The target is the type III chaperone protein ShcF from Lonsdalea.

Target sequence: MLNEKFHAISRAIIQRYQPGELPPPRPEEDLYRLVFDHDLHIHLIGSQPGYLNIVATFVAPHAWRTPEGFQALLAENVFSLRHPAITLGYDSPSKKMVLYARQPLEELSAELAVKTFHEFLTRADAYCCGTSLPTVDQSDESPSHRHAGLQRVSKKA

Starting minibinder sequence: GRHVLVDGRAAVVAVVLSSGEWVAHAFDLIEGKPYRIPIDSPDEAEENIDELLAASEPISYEEFIEAMEADGVEDEDKDFLLAMYLVKRNQQ

Co-folded model of the target and the binder:
Amino acid sequence: MLNEKFHAISRAIIQRYQPGELPPPRPEEDLYRLVFDHDLHIHLIGSQPGYLNIVATFVAPHAWRTPEGFQALLAENVFSLRHPAITLGYDSPSKKMVLYARQPLEELSAELAVKTFHEFLTRADAYCCGTSLPTVDQSDESPSHRHAGLQRVSKKA
Amino acid sequence: GRHVLVDGRAAVVAVVLSSGEWVAHAFDLIEGKPYRIPIDSPDEAEENIDELLAASEPISYEEFIEAMEADGVEDEDKDFLLAMYLVKRNQQ
């Protein structure tokens, strides 16, 4: 079943960074991938009903892989009243940092979603690429990105 | 690698050639379980994923990550499978 709200919000986010016509959403493909400078990939995932999950995974720069670096990262992740929280974690099996935000879709405006995504992107770039930020000015110029959808295959053995 | 959603059993699949053997690295989106499945050809996963999953045993998440690394799955595919797994795991 098509998650109409997830797609409407996700496409509003994407159009902020890639103005122009997007292909129609595919049924049961509740996923978008955006690619930014420095090979930063951010996924918009709708597989959890009623939520937009924004996820980035990356290898921590060596400067963060010290006791002092990890302490600084934890300090940035101390209790937040932001809604949705933008949370940093570490996945031991993959040895990757994970930045994520889980945003309820109910009553979510495109404006709030775009604002949250912009903050998310700014944090992801800072963690992934050191102190460099994506080239995003207040006139809405954005880094390059790509939309990637999953192919649906209907087969019987 | 390829990403395939299969009707009747949603799965994300990356197919690679590892040491002369085709291998499907699959994540079952319905039950949230990862698999490593040797296959006879690169198209077999897309054509037969339901049978392959039914005939196979899931592995642990740690084993799935190690297997993808050992088989040379591209970083883009690993990051995608990781994101999908993390979202599904947290639905429980």

All structures and outcomes here rest on computed predictions of the interface, not on measurements.

Round 1 tests D79Y in helix 3 of the binder, where the aspartate hydrogen-bonds to target T57 and forms a salt bridge with target K96. It seems that D79Y, placed in the starting design, is unfavorable to predicted binding, and it is dropped. The variant cannot be placed reliably on the target. Losing both polar links while adding a bulky ring is a plausible cause.

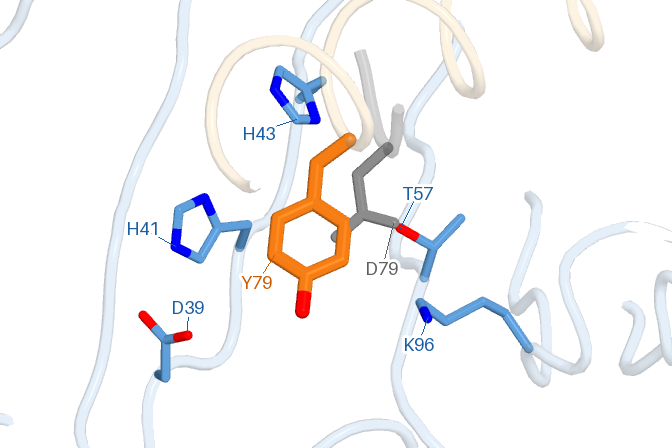
D79Y near target H41, T57 and K96, with the old side chain gray, the new one orange and target residues blue. In every panel, a dashed line is a polar contact in that particular model; a bond that most other predictions lack is treated as absent in the text.

Round 2 makes L82I in helix 3, at a leucine that rests against target T57. The thing to know about L82I is that it strengthens the predicted interaction, so it is kept. The binder shifts, the isoleucine meets target S94 and K96, and binder E62 loses contact with target P93. Branching closer to the backbone may suit this edge of the site.

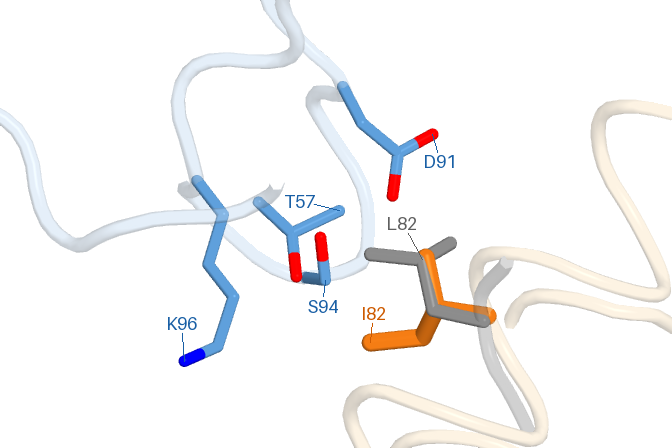
L82I beside target T57, D91, S94 and K96.

Round 3 combines V4A+D7K+Q91K. Binder V4 has no steady contact, D7 lies near the like-charged target E28, and Q91 touches target Q48. When it comes to these changes, predicted binding stays about where it was, and none is kept. In a shifted pose, A4 grazes target V153 and K91 still touches Q48. K7 now lies near target R26, apparently trading one repulsion for another.

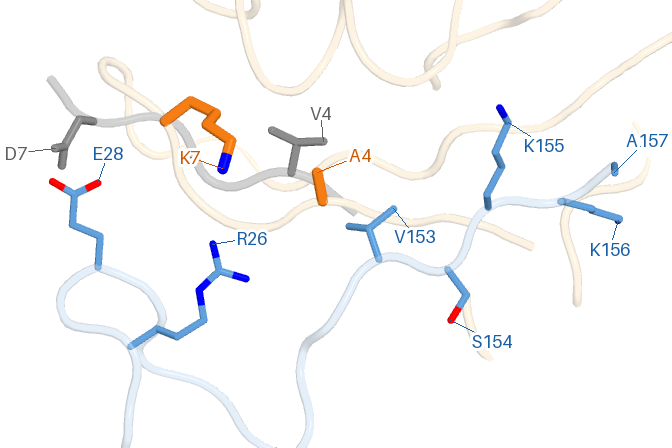
V4A and D7K with target R26, E28 and V153.

Round 4 tries F80M in helix 3, where the ring contacts target L31, H43 and V153. With F80M, the modelled association seems to improve, and the change joins the best design so far. The pose shifts, and methionine retains the contacts with L31 and H43. A flexible hydrophobic chain may fit between them more easily than a rigid ring.

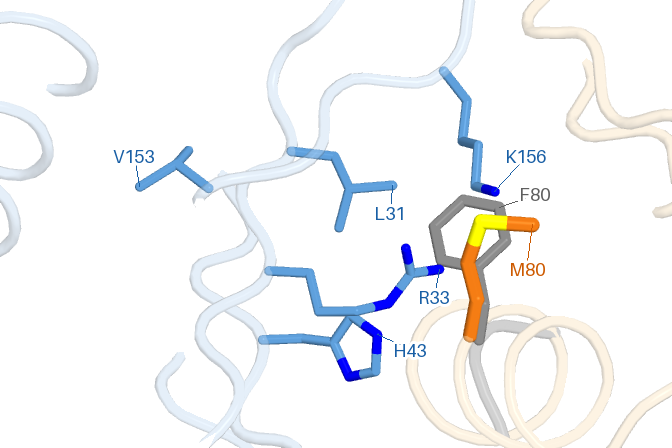
F80M among target L31, H43 and V153.

Round 5 introduces Y61K+E62I+D79T. In binder helix 2, Y61 hydrogen-bonds to target D91, and both Y61 and E62 lie against target P93. Binder D79 holds target T57 and K96. It seems that this set is highly unfavorable to predicted binding, and it is discarded. No dependable pose emerges. Removing polar links from two helices at once may be responsible, but no single change can be blamed.

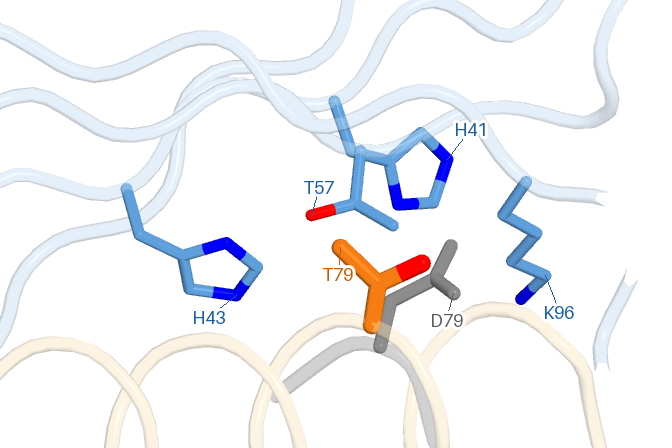
D79T near target H41, H43, T57 and K96.

Round 6 tests Y61N+I82E+Q91H. The binder tyrosine contacts target D91 and P93, the isoleucine target S94 and K96, and the glutamine target Q48. The thing to know about this trio is that it greatly weakens the predicted interaction, so it is set aside. The binder's placement becomes uncertain. As in round 5, the tyrosine is lost, which hints at its importance without isolating it.

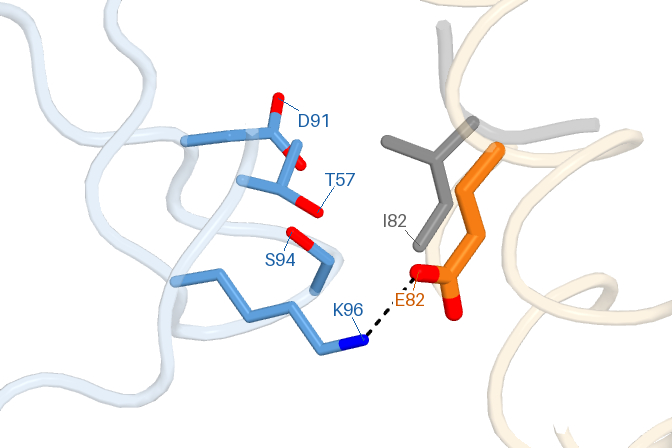
I82E beside target T57, D91, S94 and K96.

Round 7 makes I82Y alone, replacing the isoleucine that sits against target S94 and K96. Now, when it comes to I82Y, predicted binding gets far worse, and isoleucine stays. There is no trustworthy pose to inspect, but a large aromatic ring probably exceeds the room at this position.

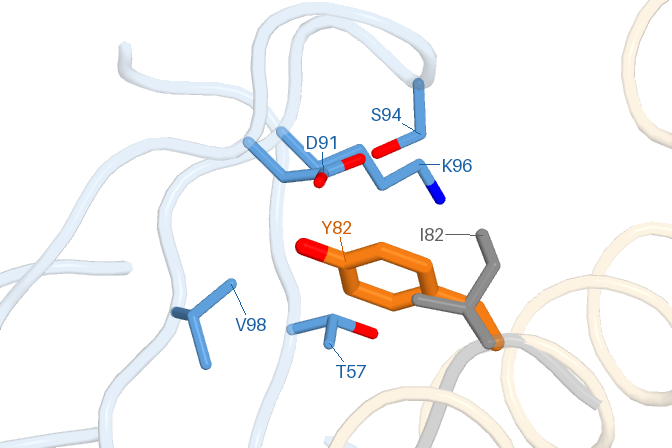
I82Y with target T57, S94, K96 and V98.

Round 8 tries H3A, at a binder loop histidine that touches and hydrogen-bonds to target K156. With H3A, the computed association seems to hold, and the change is not carried forward. Alanine only brushes target V153, and binder E76 loses contact with target H41. The histidine's hydrogen bond appears to contribute little.

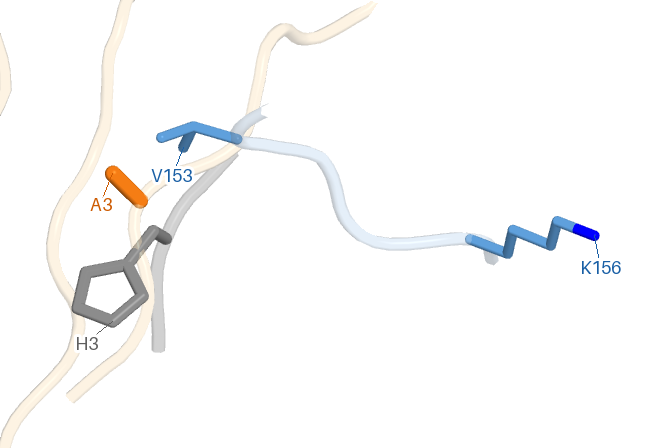
H3A near target V153 and K156.

Round 9 places L29K in a binder loop, where the leucine has no lasting contact with the target. It seems that L29K, added to the best design so far, is favorable to predicted binding, and it is retained. The lysine forms a salt bridge with target D30. That residue ends an acidic run with target E28 and E29, which likely makes a positive charge useful here.

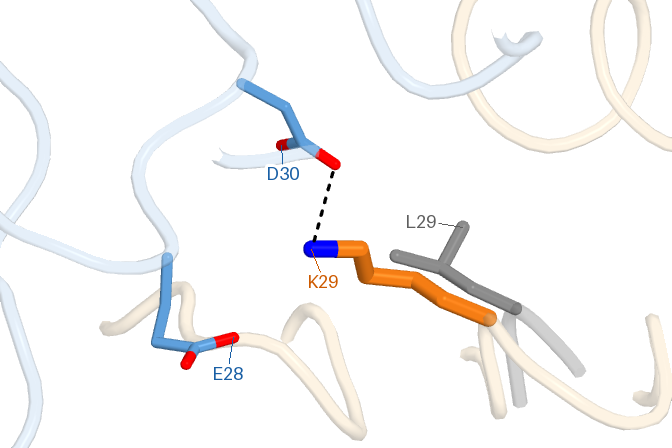
L29K with target E28 and D30.

Round 10 tests V6R in binder strand 1, where valine lightly touches target D30, L31, V153 and S154. The thing to know about V6R is that it leaves the predicted interaction essentially alone, so valine stays. Arginine pairs with target E29 and leans on target L31. The cost of ordering and desolvating its long side chain may cancel those gains.

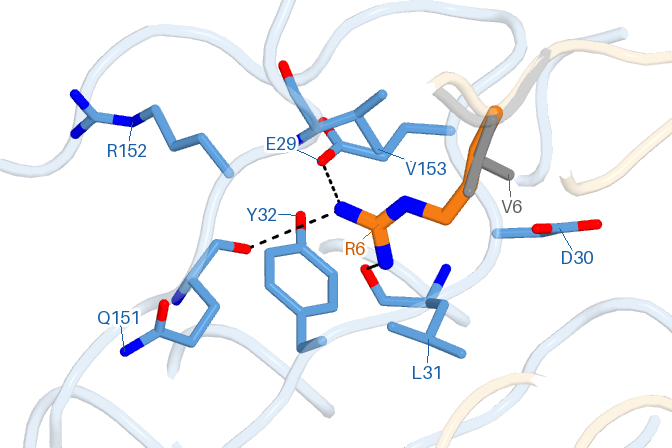
V6R near target E29, D30, L31 and V153.

Round 11 combines V4L+V6R+E76R. Both binder valines only skim the target, while E76 contacts target H41 and has a backbone hydrogen bond with target R33. When it comes to this combination, predicted binding stays roughly level, and it is not adopted. L4 grazes R33, and R6 touches target L31 without the earlier salt bridge. R76 keeps the backbone bond, which may explain why the charge reversal is tolerated.

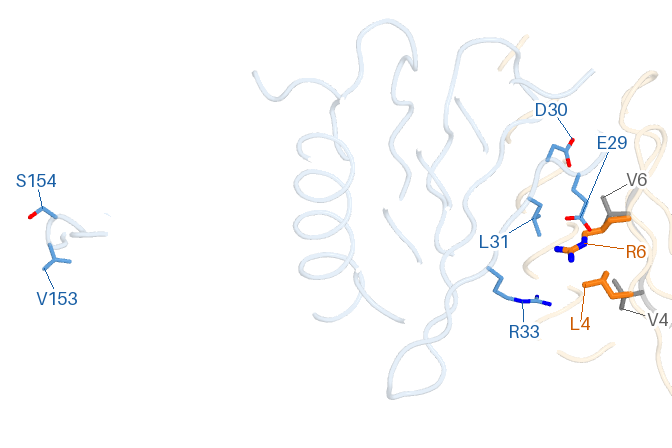
V6R and V4L with target E29, L31, R33 and V153.

Round 12 makes I82E by itself, at an isoleucine now resting on target S94. With I82E, the modelled association seems to deteriorate, and the change is rejected. Glutamate forms a salt bridge with target K96 and binder N90 gains a backbone hydrogen bond with target R102, but binder D79 loses its bond to target T57. The new acid may compete with D79 for K96 while giving up hydrophobic contact.

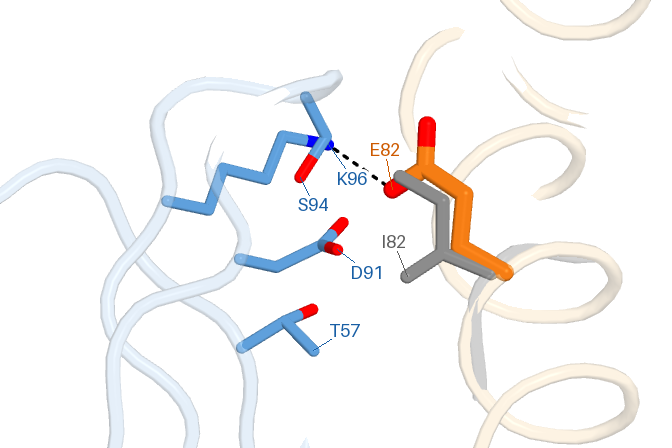
I82E among target T57, D91, S94 and K96.

Round 13 tries A83Y in helix 3, where alanine sits against target V55. It seems that A83Y is strongly unfavorable to predicted binding, and it is dropped. Tyrosine reaches target H43, I45, V55, A56 and T57, and hydrogen-bonds to T57. However, binder M80 loses target H43 and binder L86 loses target V98. Despite its own contacts, the ring probably wedges the helix away from the target's strands.

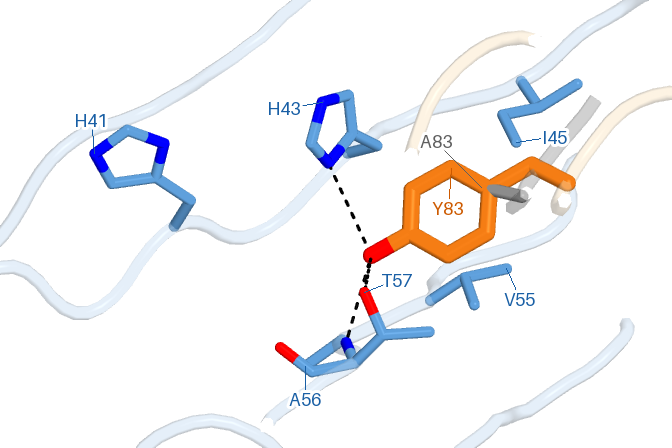
A83Y against target H43, I45, V55 and T57.

Round 14 tests A26V in binder strand 3, at a residue with no steady target contact. The thing to know about A26V is that it leaves the predicted interaction much as it is, and it is not kept. Valine likewise makes no steady contact, although binder E46 now touches target K155. The position is probably too remote for so modest a change to matter.

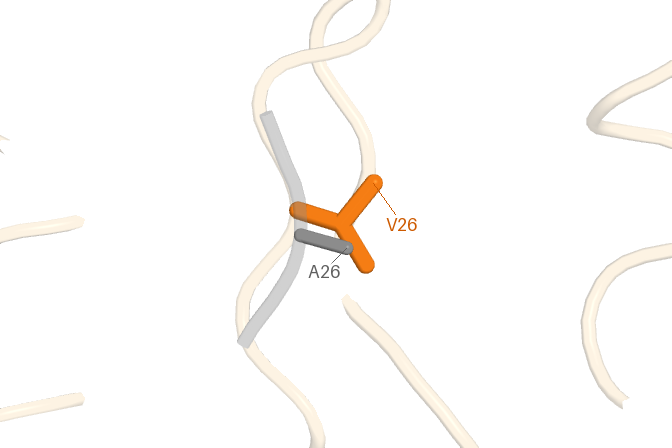
A26V, with no target residue close enough to be drawn.

Round 15 makes A83V, again replacing the alanine that touches target V55. Now, when it comes to A83V, predicted binding stays about the same, so alanine remains. Valine contacts target H43, I45 and V55. Elsewhere, binder D79 and L86 gain contact with target K96 and D91, respectively, and binder Q91 hydrogen-bonds to the backbone of target S47. The site seems to accept a little extra bulk, though the contacts do not explain why no benefit follows.

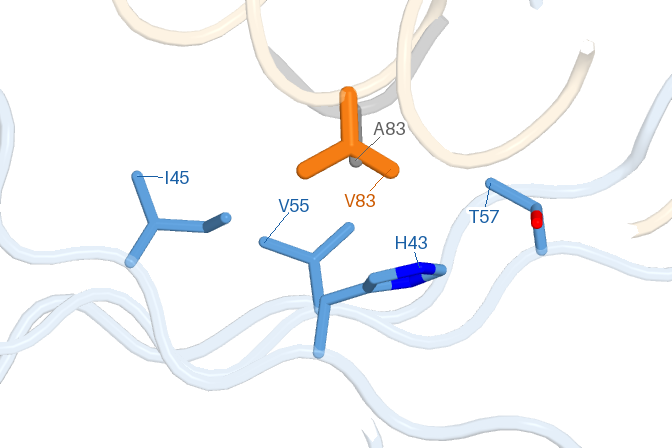
A83V against target H43, I45, V55 and T57.

Round 16 introduces E46F+D79K+M84F. Binder E46, in helix 1, grazes target K156, D79 bonds with target T57 and K96, and M84 just reaches target D30 and I45. With these changes, the modelled association seems to improve, and all are kept. F46 has no steady contact, K79 lies along target H41 and T57, and F84 covers target D30, L31, I45 and S47. Binder D75 takes over the salt bridge to K96 and V6 settles on L31, while E76 loses its backbone bond with target R33 and M80 loses target H43. Fuller packing by F84 and the replacement salt bridge may outweigh the losses, but no change is tested alone.

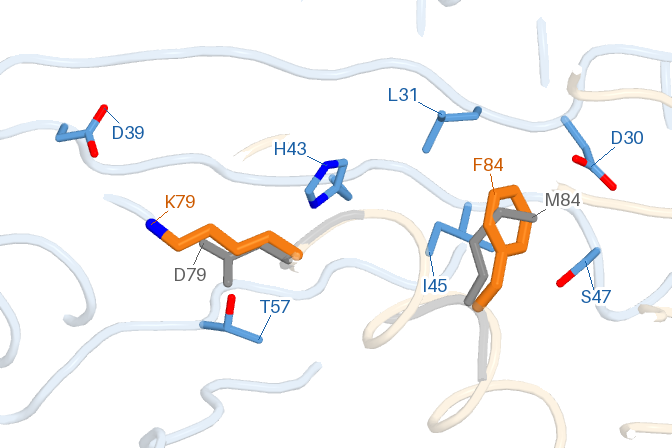
D79K and M84F with target D30, L31, I45, S47 and T57.

The best design overall is that of round 16. It carries L29K+E46F+D79K+F80M+L82I+M84F, has a confidently modelled interface and ranks far above the start in predicted binding.

Final sequence: GRHVLVDGRAAVVAVVLSSGEWVAHAFDKIEGKPYRIPIDSPDEAFENIDELLAASEPISYEEFIEAMEADGVEDEDKKMLIAFYLVKRNQQ

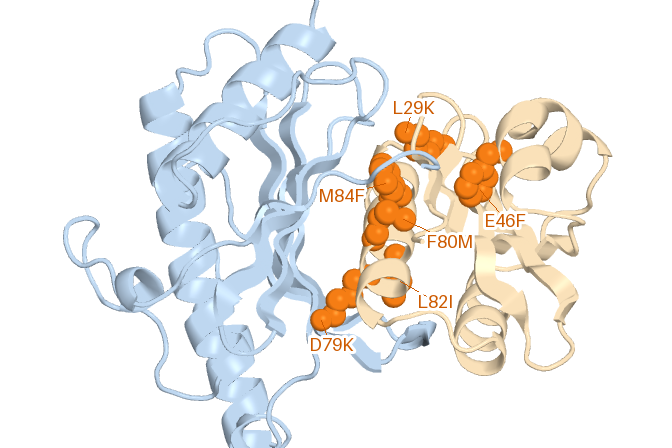
The final complex, with the target pale blue, the binder pale orange and side chains that differ from the start as orange spheres.

The predictions favor a binder that lays the largely hydrophobic face of helix 3 across target L31, H43, I45, V55 and V98. On that helix, they prefer flexible methionine at 80, isoleucine at 82 and a small alanine or valine at 83. The preference at 82 holds although the final model shows no steady contact there. Binder L86 and V87, never varied, complete the face with F84, which is supported only as part of a combination.

Around this face, the predictions favor lysine at binder position 29 opposite target D30. The best designs also keep binder Y61 against target D91 and P93, and an acid at binder position 79 or 75 paired with target K96. Changes at binder positions 3, 4, 6 and 7 bring no predicted gain. The substitutions to avoid are tyrosine at 79, 82 or 83, glutamate at 82 and, less certainly, any loss of Y61.